Target sequence: MTVLAAPATAATRPPVPEARGDVSSAVRARLLGGGADVLPSAATIARGDPYGEDLQLALHLCYEPHYQGFEGVPDTVEWDAGLLGVWALVEHRFESALRHDCRDRPGVGDALDELLVEPVGGTGPSSYLLAEGELWQLRENVVLRSVSQLRETDPQLWVIPRLRGRAKAAMTAIAYDEYGCGRAERVHAVLYAHLMADLGLDPAYGRYVDVVGAEMLAVSNLMSLLGLHRRLRGALVGHFAVLETTSPPAASRLSAALRRAGAGPAAQLYYDEHVVADAVHEQVVRRDVVGGLLDDEPDLAPDVSFGIAATRHLEDRLGDHLLGAWSRGDSALRTPSHGAGPPHRSRPEDDDRSGS

Starting binder sequence: MKEFLLELLESLLGRLERYRDVLDNPETEEAIEDIRDIIERLREDDDDDDAYYEVFDDGDYVVIYVYYRGQVISIPIPRRVR

The target was an iron-containing redox enzyme family protein. The site was mostly helical, centred on target residues Pro265 to Asp288 and flanked by Ala173 to Asp177 and Arg186. The binder's first helix lay along it, with strands and a C-terminal loop alongside. All structures and binding changes were computed, and none was measured experimentally. Below, residues numbered above 100 are the target's, and the rest are the binder's unless stated otherwise.

The first candidate combined Leu8Phe, Leu23Phe and Val55Leu. Leu8 had rested against Leu269, Asp272, Glu273 and Val276, Leu23 against Gln283, and Val55 against Asp272 and Val275. The result was a predicted loss. Phe23 reached Val280, but Phe8 left Glu273 and Arg15 lost its salt bridge to Asp177. The extra bulk may have shifted the helix.

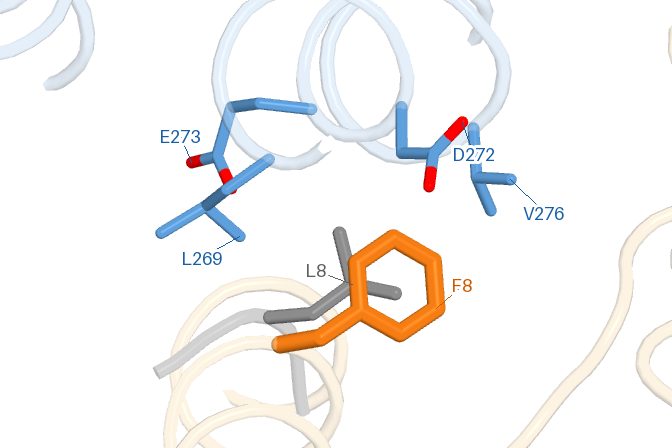
Leu8Phe near Leu269, Asp272, Glu273 and Val276, with the old side chain gray, the new one orange and target residues blue. In every panel, a dashed line is a polar contact in that particular model; some don't hold up in repeat predictions, and the text doesn't count them.

Next came Glu3Arg, Leu8Glu and Leu16Asn. Unlike the well-packed Leu8, Glu3 only grazed the target's Val3, and Leu16 only grazed Val280. This candidate came out behind in the prediction. Glu8 formed a salt bridge with Arg186 but gave up leucine's packing and sat near the like-charged Glu273, probably a poor exchange.

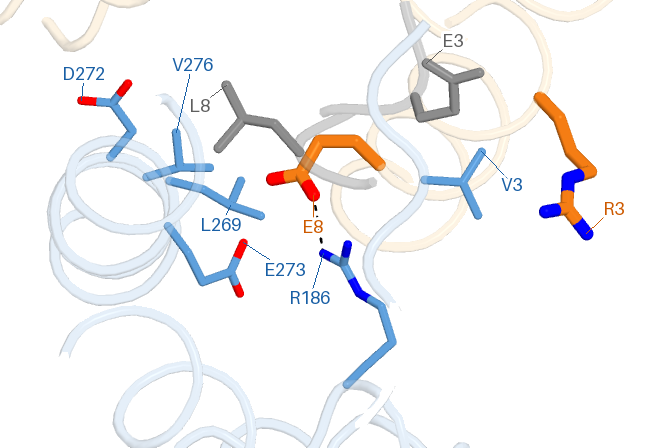
Leu8Glu and Glu3Arg with target Val3, Arg186, Leu269 and Glu273.

Leu8Lys changed the same leucine, together with Asp57Asn at a strand position that had lightly brushed Pro248, Pro249, Ser252 and Val275. The pair was predicted to weaken binding. Asn57 met Pro249, while Lys8 paired with Glu273 and kept Val276 but lost Leu269 and Asp272. Apparently, even a complementary charge did not replace leucine's fit.

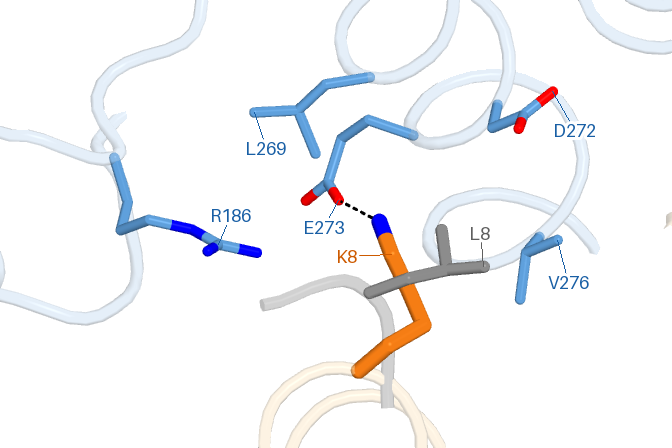
Leu8Lys beside Leu269, Asp272, Glu273 and Val276.

Another candidate carried Ser11Glu, Tyr19Glu and Tyr53Phe. Ser11 had hydrogen-bonded to Glu273, and Tyr53 to Asp272. Tyr19 had lain against Ala173, Asp177, Val280, His281 and Val284, hydrogen-bonding to Asp177 and the backbone of Ala173 and Ile174. The mutations were predicted to be harmful. All those hydrogen bonds disappeared, and although Glu11 paired with Arg186, it sat near Glu273, while Glu19 approached Asp288. Lost bonds and charge repulsion could both have contributed.

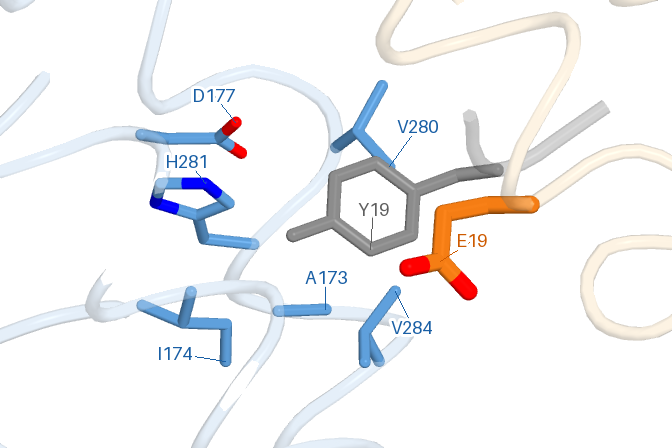
Tyr19Glu among Ala173, Ile174, Asp177, Val280, His281 and Val284.

Asp57Ser was then paired with Arg80His. Asp57 had made only glancing contacts, whereas Arg80 had leaned on Leu116 and bonded to its backbone. A predicted gain followed, making this the best design so far. Ser57 settled against Pro249 and made a backbone hydrogen bond with Ser252, while His80 lost the bond to Leu116. A small, neutral residue may have let the strand approach more closely, though neither mutation was tested alone.

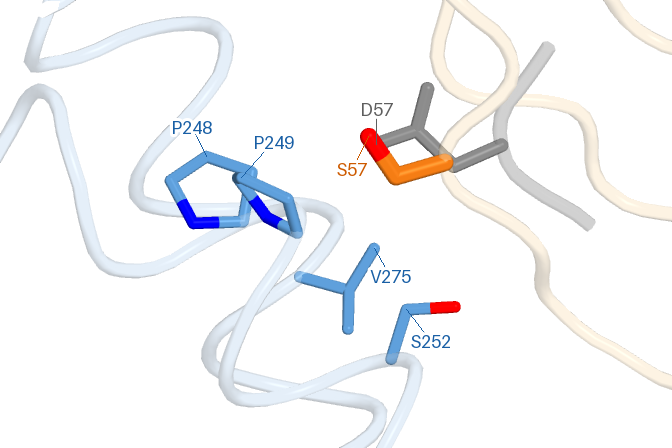
Asp57Ser near Pro248, Pro249, Ser252 and Val275.

On that background, Glu7Phe replaced a residue that had formed a salt bridge with Arg186. It was predicted to strengthen binding and was carried forward. Phe7 packed against Arg186, Leu191 and Leu269, with a backbone hydrogen bond to Arg186. Covering these leucines was probably worth more than the ion pair, particularly as Glu10 could also pair with the arginine.

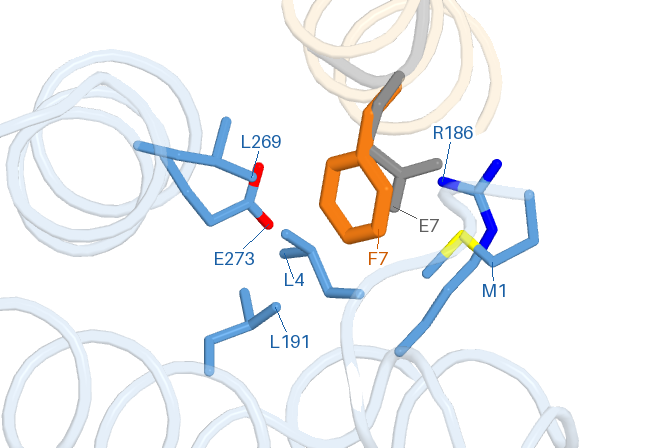
Glu7Phe beside Arg186, Leu191 and Leu269.

Leu12Arg, Tyr19Asp and Val81Met altered residues that had contacted Val276, the pocket between Ala173 and Val284, and Arg287, respectively. The predicted loss was large. No reliable bound arrangement emerged, so new contacts could not be read. Placing charges against nonpolar surface and removing the tyrosine's hydrogen bonds were plausible causes.

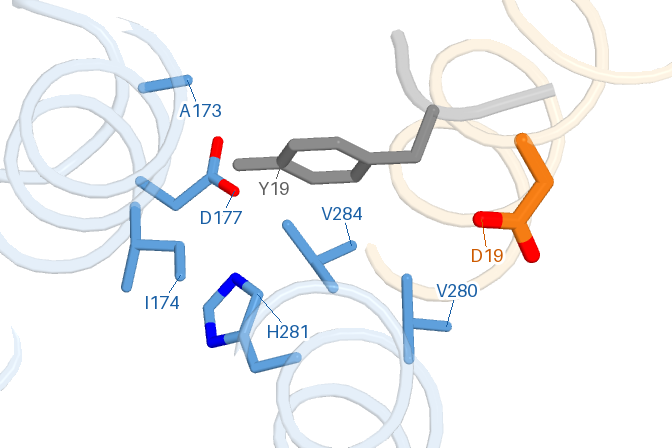
Tyr19Asp, overlaid on the earlier design's pose, near Ala173, Asp177, Val280 and Val284.

The next candidate contained Phe4Leu, Phe7Tyr and Leu16Phe. Phe4 had covered the target's Leu4, Pro265, Ala266 and Leu269, Phe7 lay on Arg186, Leu191 and Leu269, and Leu16 skimmed Val280. In the prediction it fell behind the best design so far. Phe16 gained packing against Val280, but binder Leu4 retained only Pro265 and Leu269, and Tyr7 lost Leu191 and the backbone bond. This nonpolar patch seemed better served by the phenylalanines.

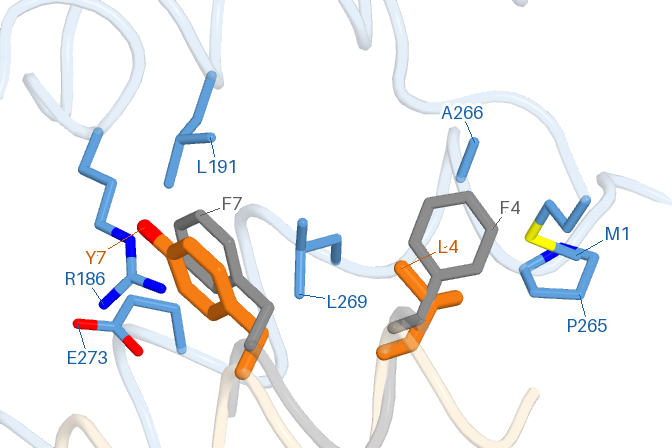
Phe7Tyr and Phe4Leu with Arg186, Leu191, Pro265, Ala266 and Leu269.

Leu16Asp, Ser57Val and His80Gln followed. Leu16 had been at the edge of Val280, Ser57 had touched Pro248 and Pro249 and bonded to Ser252, and His80 had by now come to rest on Leu116. The set was predicted to be very harmful, and the complex could not be modelled with confidence. An aspartate at position 16 might have destabilized the helix, or valine might have crowded the prolines, but no contacts were available to decide.

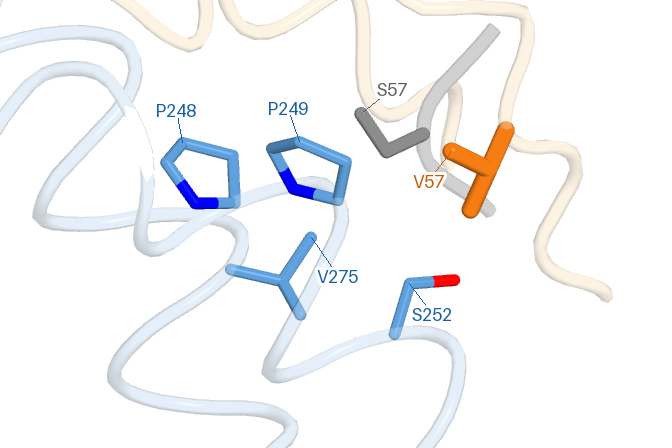
Ser57Val, superimposed on the earlier design's pose, near Pro248, Pro249 and Ser252.

Tyr52Asp changed a strand residue with no persistent target contact. It was predicted to be harmless but was not retained. Asp52 made no lasting contact either, which likely explained the indifference.

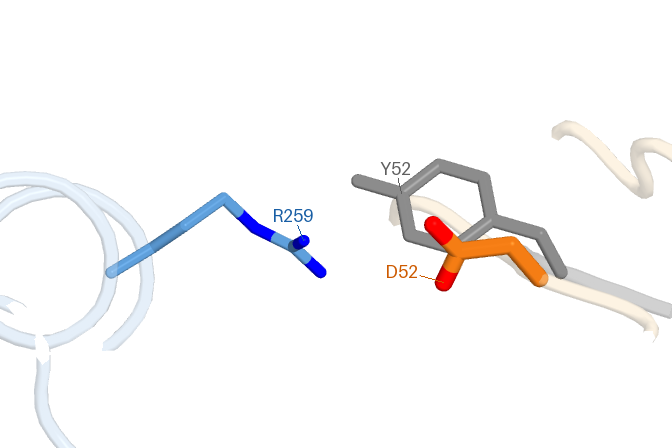
Tyr52Asp shown with Arg259.

Arg15Tyr was combined with Val62Ala and Arg82Gln. Arg15 had formed salt bridges with Asp177 and Glu273, hydrogen-bonded to His188 and His281, and touched Ala277. Val62 had contacted Val275, Val276 and Ala279, while Arg82 had no stable partner. The candidate came out ahead in the prediction and became the best design so far. Tyr15 lay across Asp177, Glu273, Val276, Ala277 and Val280 and hydrogen-bonded to Glu273. Ala62 largely withdrew, Gln82 stayed free, and Tyr53 lost Asp272. The ring plausibly suited this mixed surface by covering the valines while keeping a polar partner, although its contribution was not isolated.

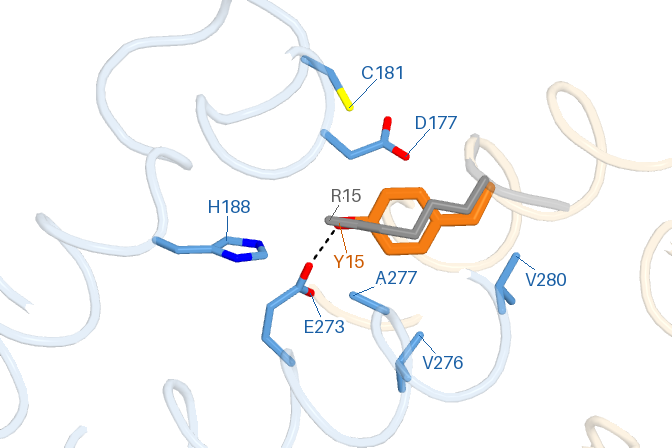
Arg15Tyr among Asp177, Glu273, Val276, Ala277 and Val280.

Asp21Glu and Val55Ala were applied to that design. Asp21 had no regular partner, and Val55 touched Asp272 and Val275. Predicted binding was essentially unchanged, and neither was kept. Glu21 remained unengaged, Ala55 held both contacts and Tyr53 regained Asp272, suggesting that position 55 needed little bulk.

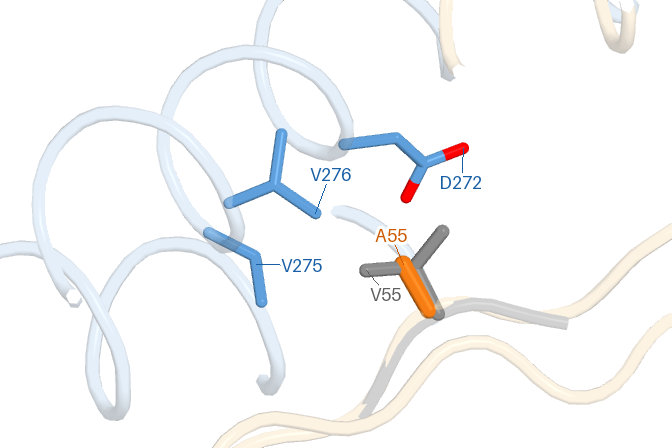
Val55Ala beside Asp272, Val275 and Val276.

Val55Ala was also tried with Ser11Asn, at a serine now hydrogen-bonded to both Arg186 and Glu273. The prediction showed neither gain nor loss, so the best design so far stood. Asn11 preserved both bonds, presumably because an amide, like a hydroxyl, can both donate and accept them.

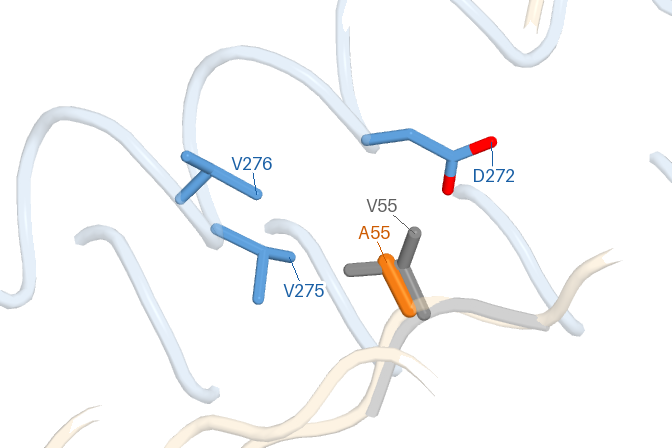
Val55Ala with Asp272, Val275 and Val276.

A further candidate carried Glu10Asp, Tyr15Trp and Tyr19Leu. Glu10 had paired with Arg186, Tyr15 had spanned Asp177 to Val280, and Tyr19 had occupied its pocket by Ala173. Binding was predicted to weaken greatly. Asp10 kept its salt bridge and added another to Arg183, but Trp15 lost Val280 and the bond to Glu273, and Leu19 scarcely reached the pocket. Removing both tyrosines, with their fit and hydroxyl groups, was the likeliest cause.

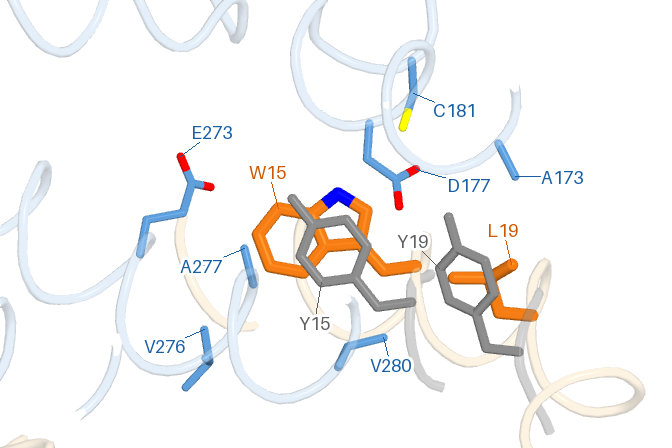
Tyr15Trp and Tyr19Leu near Ala173, Asp177, Glu273, Val276 and Val280.

Ser11Asn next appeared with Phe56Val and Pro78Lys. Ser11 bridged Arg186 and Glu273, Phe56 only brushed Ser252 and Val275, and Pro78 made a backbone hydrogen bond with Gln283. The combination was predicted to be neutral and was not adopted. Asn11 again held both partners, and Lys78 kept the bond to Gln283, which probably depended little on the side chain.

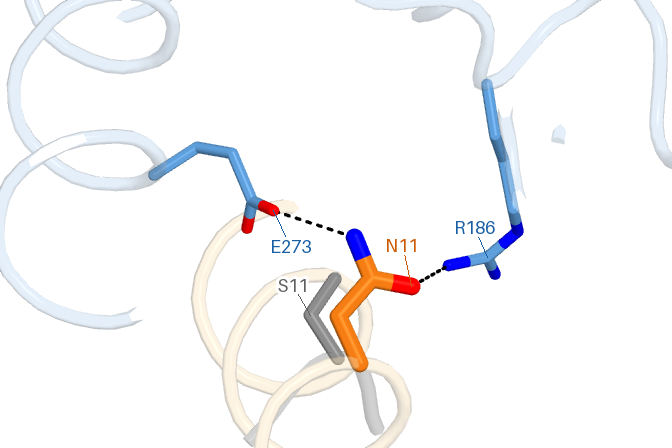
Ser11Asn with Arg186 and Glu273.

Phe56Val was also examined alone, at the same marginal contact with Ser252 and Val275. It too was predicted to be harmless and was left out. Val56 remained equally peripheral, suggesting that the ring added little to the interface.

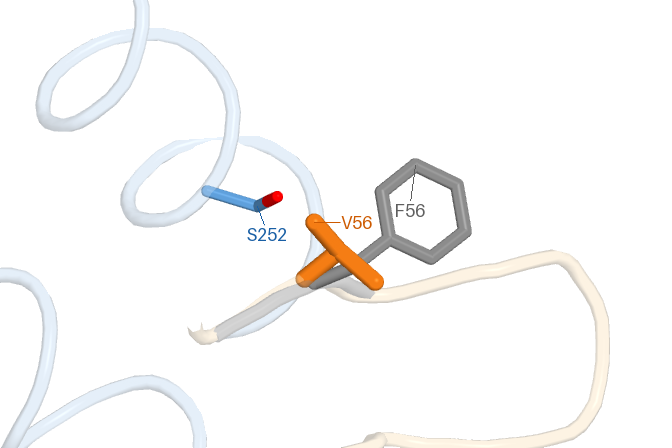
Phe56Val near Ser252.

The best design overall carried Glu7Phe, Arg15Tyr, Asp57Ser, Val62Ala, Arg80His and Arg82Gln. It came out far ahead of the start in the prediction, with a confidently modelled interface.

Final binder sequence: MKEFLLFLLESLLGYLERYRDVLDNPETEEAIEDIRDIIERLREDDDDDDAYYEVFSDGDYAVIYVYYRGQVISIPIPRHVQ

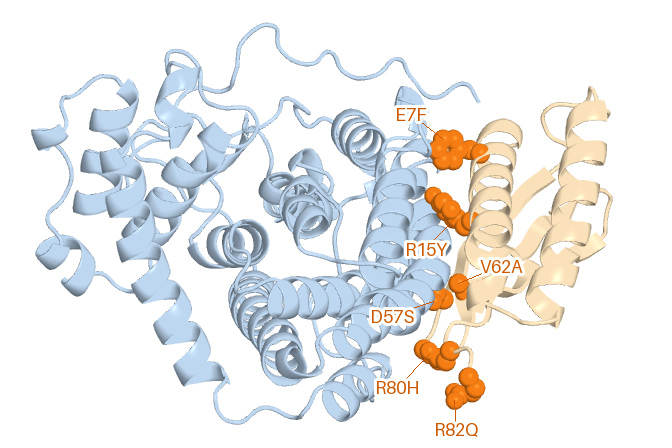
The final complex, with the target pale blue, the binder pale orange and the side chains that differ from the start as orange spheres.

For this target, the predictions favored a helix presenting phenylalanines at positions 4 and 7 to the patch formed by Pro265, Leu191 and Leu269, followed by leucines at 8 and 12. They favored tyrosines at 15 and 19, whose rings covered the surface from Val276 to Val284 while hydrogen-bonding to Glu273 and the region from Ala173 to Asp177. Position 11 suited a small, neutral hydrogen-bonding residue, and an acid at 10 paired with Arg186. On the strand, serine at 57 and valine or alanine at 55 were compatible, while positions 21, 52, 56 and 78 tolerated the substitutions tried. The predictions argued against charge or extra bulk at 8, acids at 11 or 19, polar residues at 16 and any tested replacement of Tyr19, although each of these warnings came from candidates with several mutations.